# A minibinder on the strands, loops and helices of a Mytilus esterase domain

The surface covered by this minibinder ran from a few strands with charged side chains, across a loop bearing an exposed phenylalanine, to a helix that mixed glutamines with hydrophobic residues. It belonged to an SGNH hydrolase-type esterase domain-containing protein from Mytilus. Every structure and binding effect we will look at was predicted by a model, and none is an experimental finding.

Our target: MSTFTDLSQTEIVVVGHSFVRRLRGKFGTTPFHRSFALPSRTECVGTFDGRKMSTLHQVEQYARSLRQIYRQQRTSPFAVVLSIGGNDIDSRHFNESDYMRLLKRIIDTFNEAGVERVVVCNILPRKTPIKISSESYSQRRDLINNRLRLLARESIRRKTIYIYEFPSWITNKDLFCRDGIHFTHFGMSKYYFAIKAAILKTRGIGTNKRLGRAARR

Our starting binder, 71 residues long: MDPFDFFDMSPTTLLALALFLLQQAIEDGGSLDSPAARSAYRYIASQSDNPAARAALRVLARLRRRRRRRR

In silico complex, binder last:
């Protein structure tokens, strides 16, 4: 049985691709909505002044900076939510084993930085990827999303790693702009609520009845 | 207004973000004179009682000297 965590005195950082930056831009001026209407101190980190959190490599750099600070101060955010991977699989140089190795290293680096809970969101769809064909992107997305399900099973008793799967509606074309990658205003509203659900996984129990039943297995 | 005032983060988490942004800018050959870079440096310097901030400034100074020599 997972231990319930009261979020009222926790810090949560949402990290990832430009979609995460767009959440901040859409809701970042209203403190209530910026915190996803939750009692935690929540902030979204993506692109800031041309500096990007767009690939796993860049997320690893952030995790290392956080670890460096933790080694000196012994404080850290309670949890990190990762919504990343689309750019890594939309690449001519993609390798599944290397992707998963890097992801696991990132998770371990956050844990070494004192982050108690890391939530990994699965990879978002793209109708018109930039570097590869739509078919290749979909195949790679399915491949990695299946590897995340396996990671969830292998980690079922480890209380530091959680996997969030976006609901099936995430593939609806009405959520995406004509570029086939970025969310419309409506799509961003739906994405906001999905990320809120991912944040709630950091509580450990009582946030999703199906997850709670799965955790009992 | 200081761009770092808009983040709702603990001082330690914000310090890690500032360090990340400046290291990335140095490694990519980007501008260190942008408002965000200046704000990040200013934030780190404002934390001078924090050993992690002092260590971060030493790392950044070393990286800037290495970048300058490569020019």
């Amino acid at each position: 049985m997972s231990t319930f965590t009261d979020l009222s005195q926790t810090e949560i950082v949402v990290v990832g691709h430009s979609f995460v930056r767009r959440l901040r831009g859409k809701f970042g001026t209203t403190p209530f909505h910026r915190s996803f209407a939750l009692p935690s101190r929540t902030e979204c980190v993506g692109t800031f002044d041309g500096r990007k959190m767009s690939t796993l490599h860049q997320v690893e750099q952030y995790a290392r900076s956080l670890r460096q600070i933790y080694r000196q101060q012994r404080t850290s955010p309670f949890a990190v939510v990762l919504s990343i991977g689309g750019n890594d699989i939309d690449s001519r140089h993609f390798n599944e084993s290397d992707y998963m190795r890097l992801l696991k290293r990132i998770i371990d680096t956050f844990n070494e930085a004192g982050v108690e809970r890391v939530v990994v969101c699965n990879i978002l769809p793209r109708k018109t990827p930039i570097k590869i064909s739509s078919e290749s992107y979909s195949q790679r997305r399915d491949l990695i999303n299946n590897r995340l399900r396996l990671l969830a099973r292998e980690s079922i008793r480890r209380k530091t790693i959680y996997i969030y799967e976006f609901p099936s509606w995430i593939t609806n074309k009405d959520l995406f702009c004509r570029d086939g990658i970025h969310f419309t205003h409506f799509g961003m509203s739906k994405y906001y609520f999905a990320i809120k659900a991912a944040i709630l996984k950091t509580r450990g129990i009582g946030t999703n009845k199906r997850l709670g039943r799965a955790a009992r297995r | 207004m200081d761009p770092f005032d808009f983040f709702d983060m603990s001082p330690t988490t914000l310090l890690a973000l500032a360090l990340f942004l400046l290291q990335q800018a140095i490694e990519d050959g980007g501008s260190l004179d942008s408002p965000a870079a200046r704000s990040a440096y200013r934030y780190i310097a404002s934390q001078s009682d924090n050993p992690a901030a002092r260590a971060a400034l030493r790392v950044l100074a070393r990286l800037r000297r290495r970048r300058r020599r490569r020019r």

The binder laid its N-terminal loop along the strands and its first helix against the target's Y62, S65, L66 and I69. Each trial changed the best binder so far, which I will call the template, and was compared with it.

## The helical face and the N-terminal loop

Trial 1 was L15->Y/A36->I, and for this variant the predicted strength of binding shrank sharply. The binder's L15 had rested on target I69, and its A36 on target D49. Both replacements were bulkier, and the variant had no reliable binding pose. Crowding was a plausible cause, though we could not say at which site.

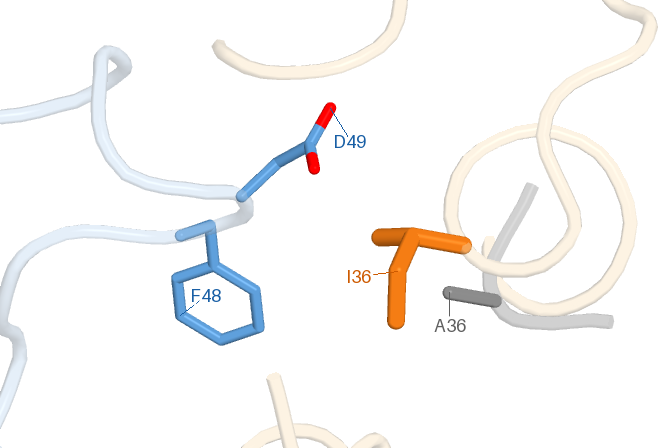
A36->I is shown beside target F48 and D49, with the old side chain gray, the new one orange and target residues blue. Dashes in these pictures mark polar contacts in a single prediction; the description keeps to bonds found in a majority of the models.

In trial 2, M9->F, the modelled bond with the target was stronger than in the template. The methionine had lain against target E43, and the ring also reached R24 and F48, probably covering more nonpolar surface. Nearby, the binder's S10 backbone traded its hydrogen bond to target E11 for one to E43. This variant became the template.

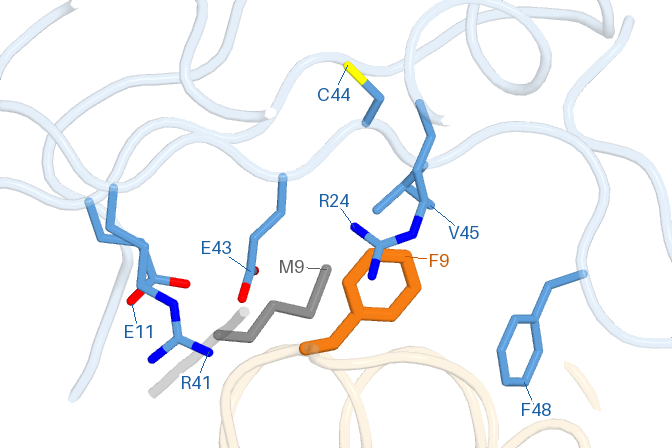
M9->F is shown with target R24, E43 and F48.

Trial 3 applied F4->Q/F9->I to that template, and the pair strongly disfavored predicted binding. Both rings had touched target F48, and without them no dependable pose emerged. A polar amide and a short, branched side chain may have covered that patch poorly, but their effects could not be separated.

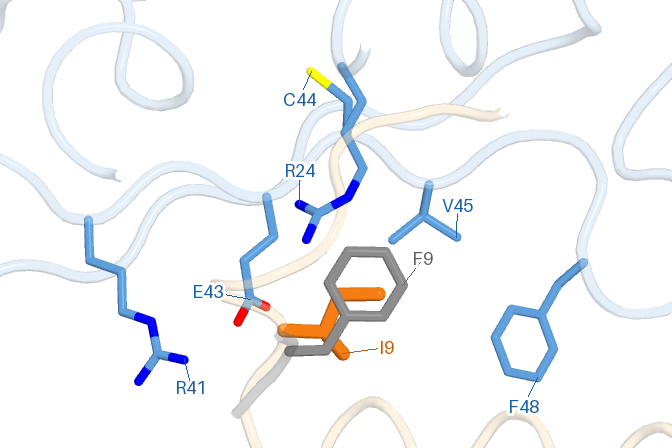
F9->I, laid onto the earlier design's pose, is shown near target R24, E43 and F48.

With F9->M/F20->Y/Q23->F/Q24->E introduced in trial 4, the computed affinity fell steeply. Look at what the binder's first helix had been doing: F20 nestled among target M53, Q58, Q61 and Y62, Q23 leaned on Q61, and Q24 hydrogen-bonded to Q61 and the K52 backbone. Glutamate cannot donate hydrogen bonds as glutamine does, but with no credible pose, that was only one suspect.

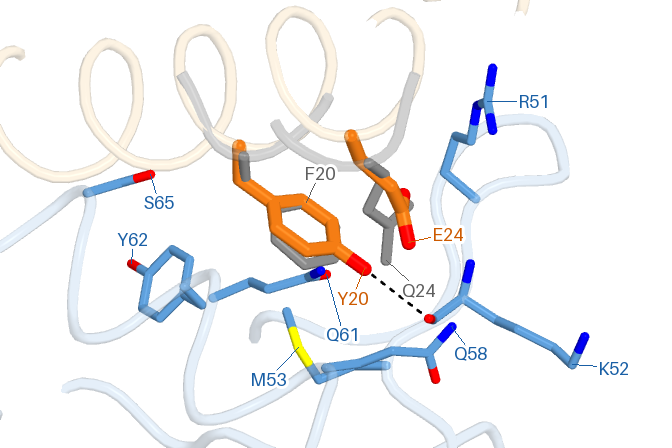
F20->Y and Q24->E are shown among target K52, M53, Q61 and Y62.

Trial 5, F9->N/T12->M/Q24->H/A52->S, was predicted to be highly detrimental to binding. It removed the ring at position 9 and the hydroxyl through which binder T12 bonded to target T75. It also altered Q24 and made A52, which sat against target I69 and Q72, more polar. The model could not place this variant with any certainty, and no single change could be blamed.

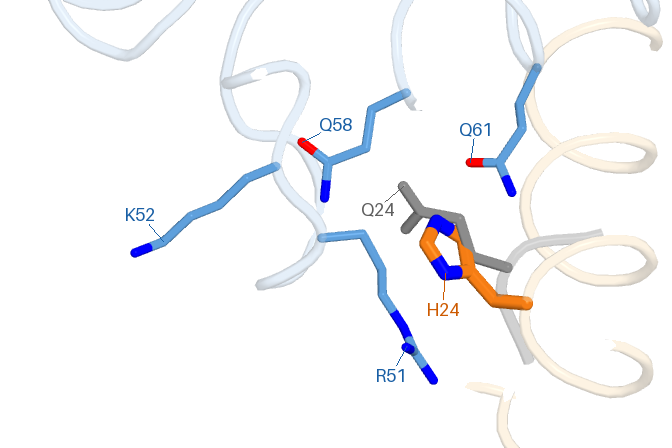
Q24->H, laid onto the earlier design's pose, is shown near target R51, K52 and Q61.

## The edges, near target R51 and Q72

Trial 6 was S34->D/A55->F, and here the predicted strength of binding grew. The loop serine had only grazed target R51, whereas aspartate formed a salt bridge with it. In the binder's third helix, alanine had touched target Q72, and phenylalanine spread across Q68 as well. Either the charge pairing or the wider packing could have helped, and both went into the template.

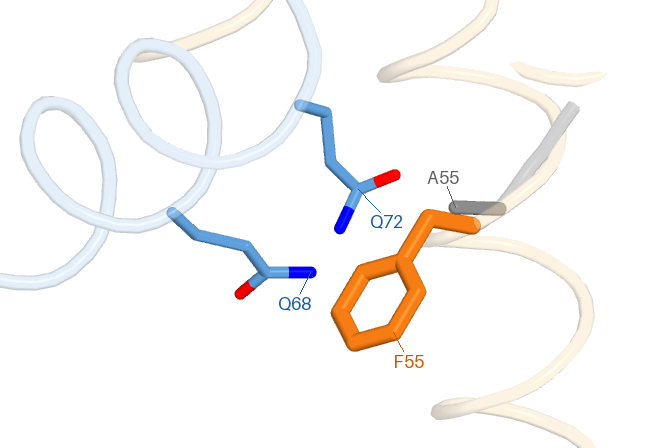
A55->F is shown with target Q68 and Q72.

In trial 7, P3->Y/Q24->L/E27->Q/D34->W, the expected bond was weaker than in the template. Tyrosine hydrogen-bonded to target D49 but gave up the proline's contact with F48. Leucine could not make the hydrogen bonds of Q24, and Q27 kept a bond to target Q61 while losing H57. Tryptophan lay against R51 without the salt bridge. Together, the new contacts apparently failed to repay the lost ones.

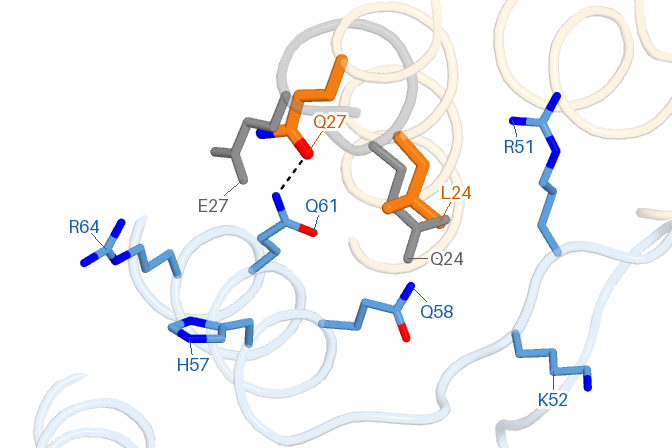
Q24->L and E27->Q are shown near target R51, K52, H57 and Q61.

## Around target R24 and F48

Trial 8 applied F7->S alone, and it disfavored binding in the model. This loop phenylalanine had packed against target R24 and F48, while serine merely brushed R34. The binder's L21 and L19 also lost touch with target F48 and I69, respectively. I would infer that the ring supplied nonpolar cover that a small hydroxyl side chain could not.

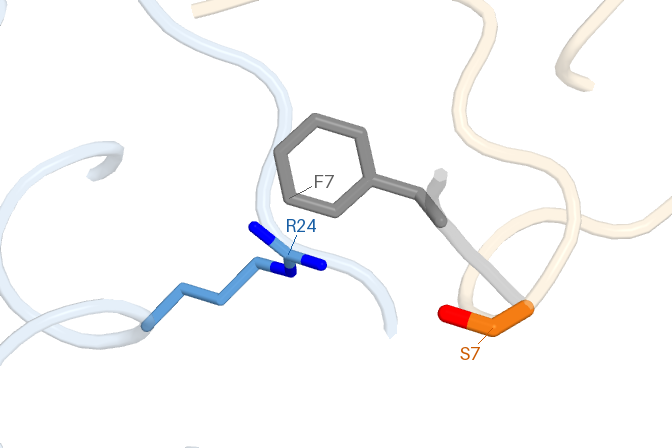
F7->S, with the old binder laid onto the new pose, is shown near target R24.

With F7->R/F9->Y/A16->S/D28->L introduced in trial 9, predicted affinity dropped a long way. Arginine found no lasting partner where F7 had been. Tyrosine gained a hydrogen bond to the target's C44 backbone but left F48. S16 kept the alanine's contacts, and position 28 made no steady contact either way. The binder's D34 also came close to target D49, negative beside negative. Lost packing on F48 and charge repulsion may both have contributed.

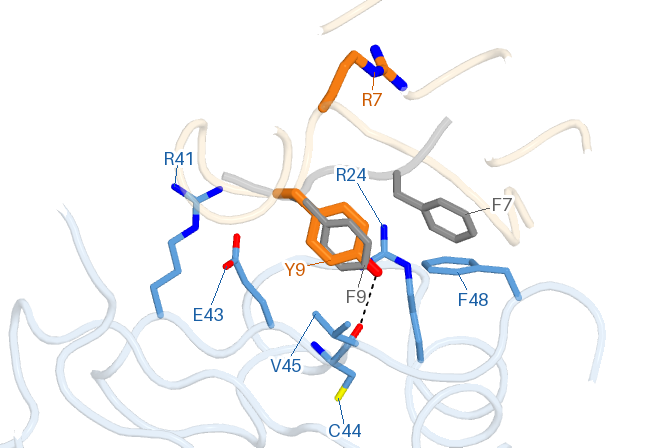
F9->Y and F7->R are shown near target R24, E43, C44 and F48.

## The first helix and the strand beside it

Trial 10, A16->M, was severely detrimental to computed binding. The alanine, in the binder's first helix, had sat against target Y62 and L66, and with methionine there was no trustworthy pose. Serine had kept those contacts in trial 9, so the likely problem was size: a long side chain may have held the helices apart.

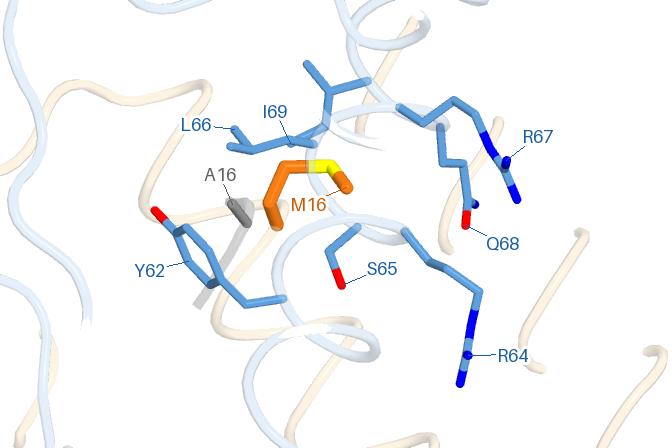
A16->M, laid onto the earlier design's pose, is shown near target Y62, S65 and L66.

Trial 11 was D8->G/F9->M/Q23->T/D34->S, and the predicted strength of binding persisted at about the same level. Glycine kept the backbone hydrogen bond to target R41 but lost the salt bridge. Methionine settled along target E11, R41, T42 and E43. Threonine lost the glutamine's hold on Q61 and S65, and S34 bonded to D49 in place of R51. Even binder F4 and F7 left target F48. The new contacts may have offset these losses, and the template stayed.

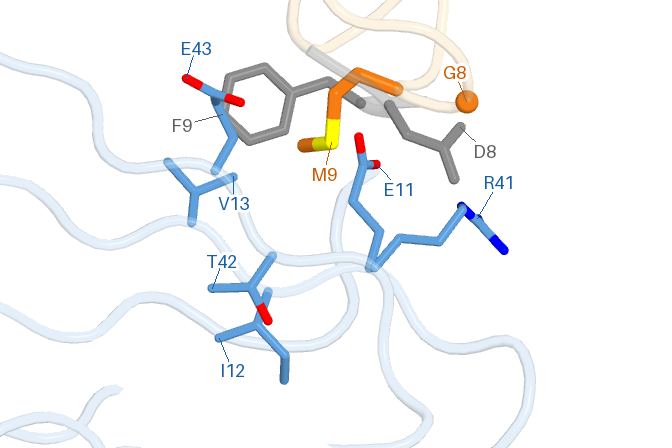
F9->M and D8->G, with the old binder laid onto the new pose, are shown along target E11, R41, T42 and E43.

In trial 12, S10->Y/F20->Y, the modelled bond was far weaker than in the template. The binder's S10 had hydrogen-bonded to target E11 and, through its backbone, to E43. F20 had occupied the site lined by target M53 and Y62. One change added a ring and the other a hydroxyl, and with no settled pose, this trial could not tell their effects apart.

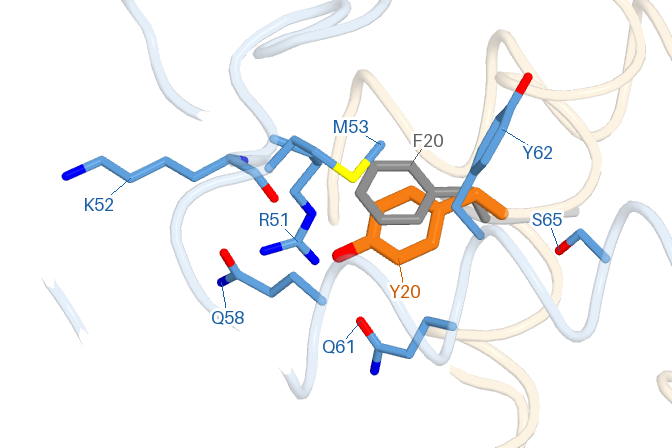
F20->Y, laid onto the earlier design's pose, is shown among target M53, Q58, Q61 and Y62.

Trial 13 applied L19->M to the first helix, which disfavored predicted binding. Methionine kept the leucine's contacts with target S65 and I69 and added Q68, so the local contacts did not explain the result. Farther off, binder P3 lost target F48 and binder L17 lost target Y62, perhaps reflecting a shift in how the binder sat.

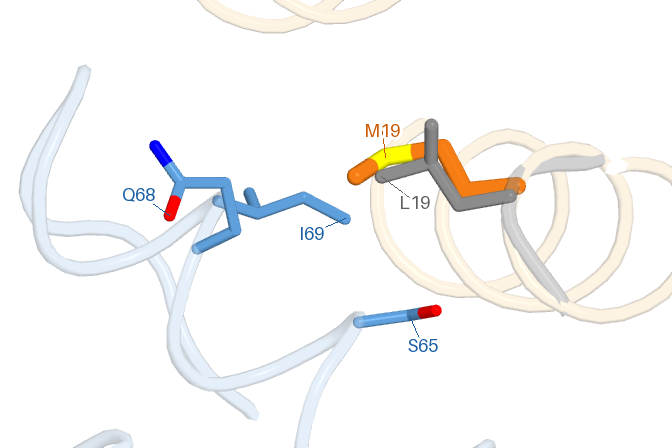
L19->M is shown with target S65, Q68 and I69.

## Along the strands, near target E11 and E43

With F9->W introduced in trial 14, the expected affinity fell. Tryptophan touched target R24, E43 and F48, as phenylalanine had, and extended to C44 and V45. Yet binder F4 came away from F48, and L17 again left Y62. Notice that wider contact at one position need not mean a better interface: the larger ring may have displaced its neighbors.

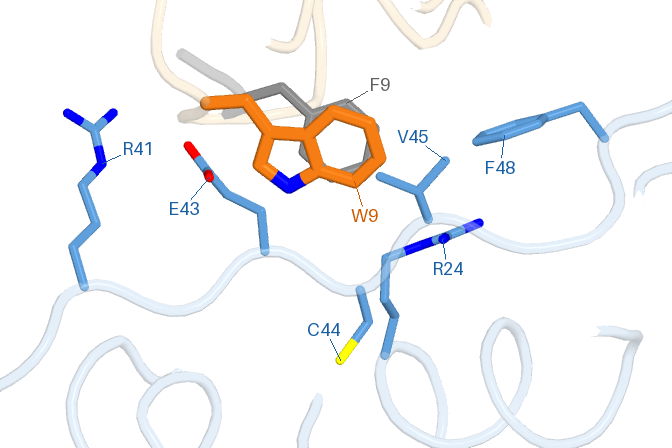
F9->W is shown with target R24, E43, C44, V45 and F48.

Trial 15, S10->Y by itself, was strongly detrimental in the prediction. The serine's hydrogen bonds to target E11 and E43 gave way to a variant with no convincing pose. Tyrosine also has a hydroxyl, but probably held it too far out, on a ring too large for the site. This change was enough to account for trial 12, leaving the effect of F20->Y unresolved.

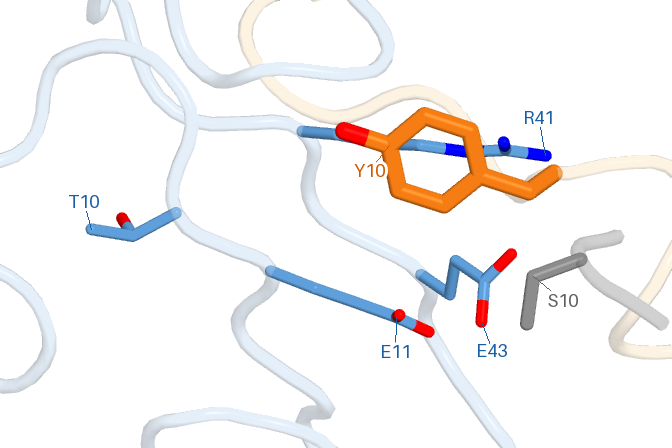
S10->Y, laid onto the earlier design's pose, is shown near target E11, R41 and E43.

Trial 16 was F6->T/F9->M/E27->K/G29->S, and the computed strength of binding grew. F6 had lacked a steady partner, whereas threonine hydrogen-bonded to target R24 through both side chain and backbone. Methionine lay on target E11 and E43 and made a backbone hydrogen bond to R41. K27 lost the glutamate's bonds to target H57 and Q61, and S29 only skimmed R51.

The new bonds to R24 were an attractive explanation, but no variant isolated them. Since methionine had done worse than phenylalanine in trial 2, the preference at position 9 may have depended on its neighbors. All four changes entered the template.

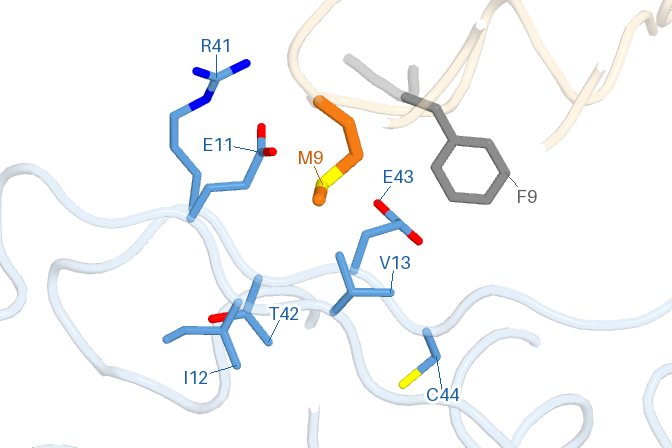
F9->M is shown along target E11, R41 and E43.

## The target loop from D49 to K52

In trial 17, A25->Y, the predicted bond was about as strong as in the template. This first-helix alanine had hardly reached target R51, while tyrosine hydrogen-bonded to D49 and rested on K52. However, binder Q24 lost its bond to the K52 backbone, L21 left R51, and D28 switched its salt bridge from R51 to K52. Gains and losses seemed to cancel, and the change was not kept.

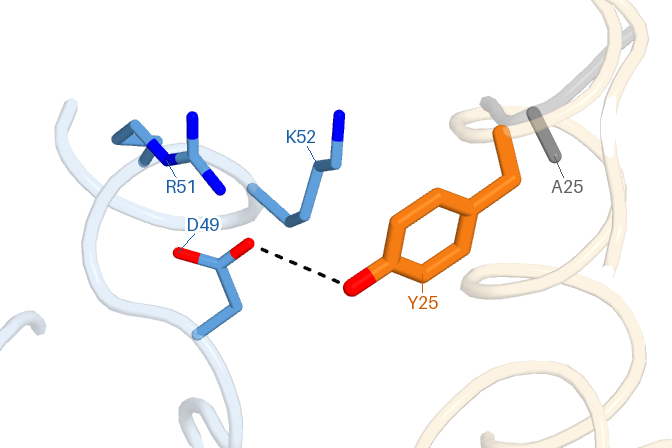
A25->Y is shown with target D49, R51 and K52.

## What this surface asked of a binder

The best design came from trial 16 and was predicted to bind far better than the start. It carried F6->T/E27->K/G29->S/S34->D/A55->F, with position 9 back at methionine.

Its sequence: MDPFDTFDMSPTTLLALALFLLQQAIKDSGSLDDPAARSAYRYIASQSDNPAARFALRVLARLRRRRRRRR

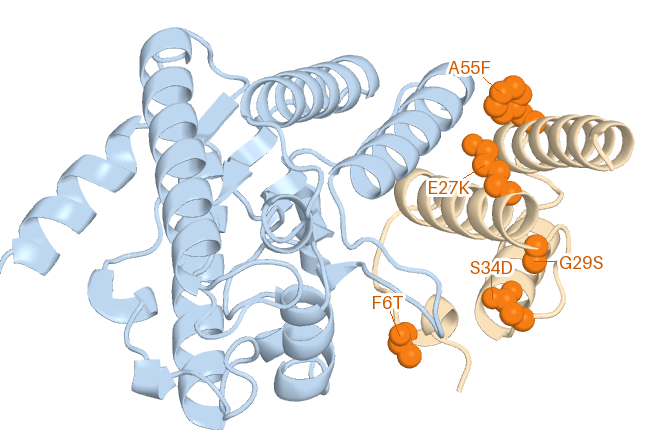
The whole final complex is shown with the target pale blue, the binder pale orange and the side chains that differ from the start as orange spheres.

So what did the predictions favor? Along the strands, they favored a close-fitting binder loop, with a small hydrogen-bonding serine at position 10 facing target E11, and methionine or phenylalanine at 9, depending on context. Around target F48 they favored nonpolar cover, with F7 the best-supported contributor, joined by P3, F4, L17 and L21.

Against the target's helix, they favored a small residue at binder position 16 and leucine over methionine at 19. The best design also kept F20 against target M53 and Y62, and hydrogen bonds from T12 to target T75 and from Q24 to the K52 backbone, although none was tested alone. At the edges, the favored combinations offered threonine to target R24, aspartate to R51, and an aromatic ring to Q68 and Q72.

The things to avoid, by these predictions, were bulk at positions 10 and 16, tryptophan at 9, serine in place of the ring at 7, and any new contact that cost the binder its hold elsewhere.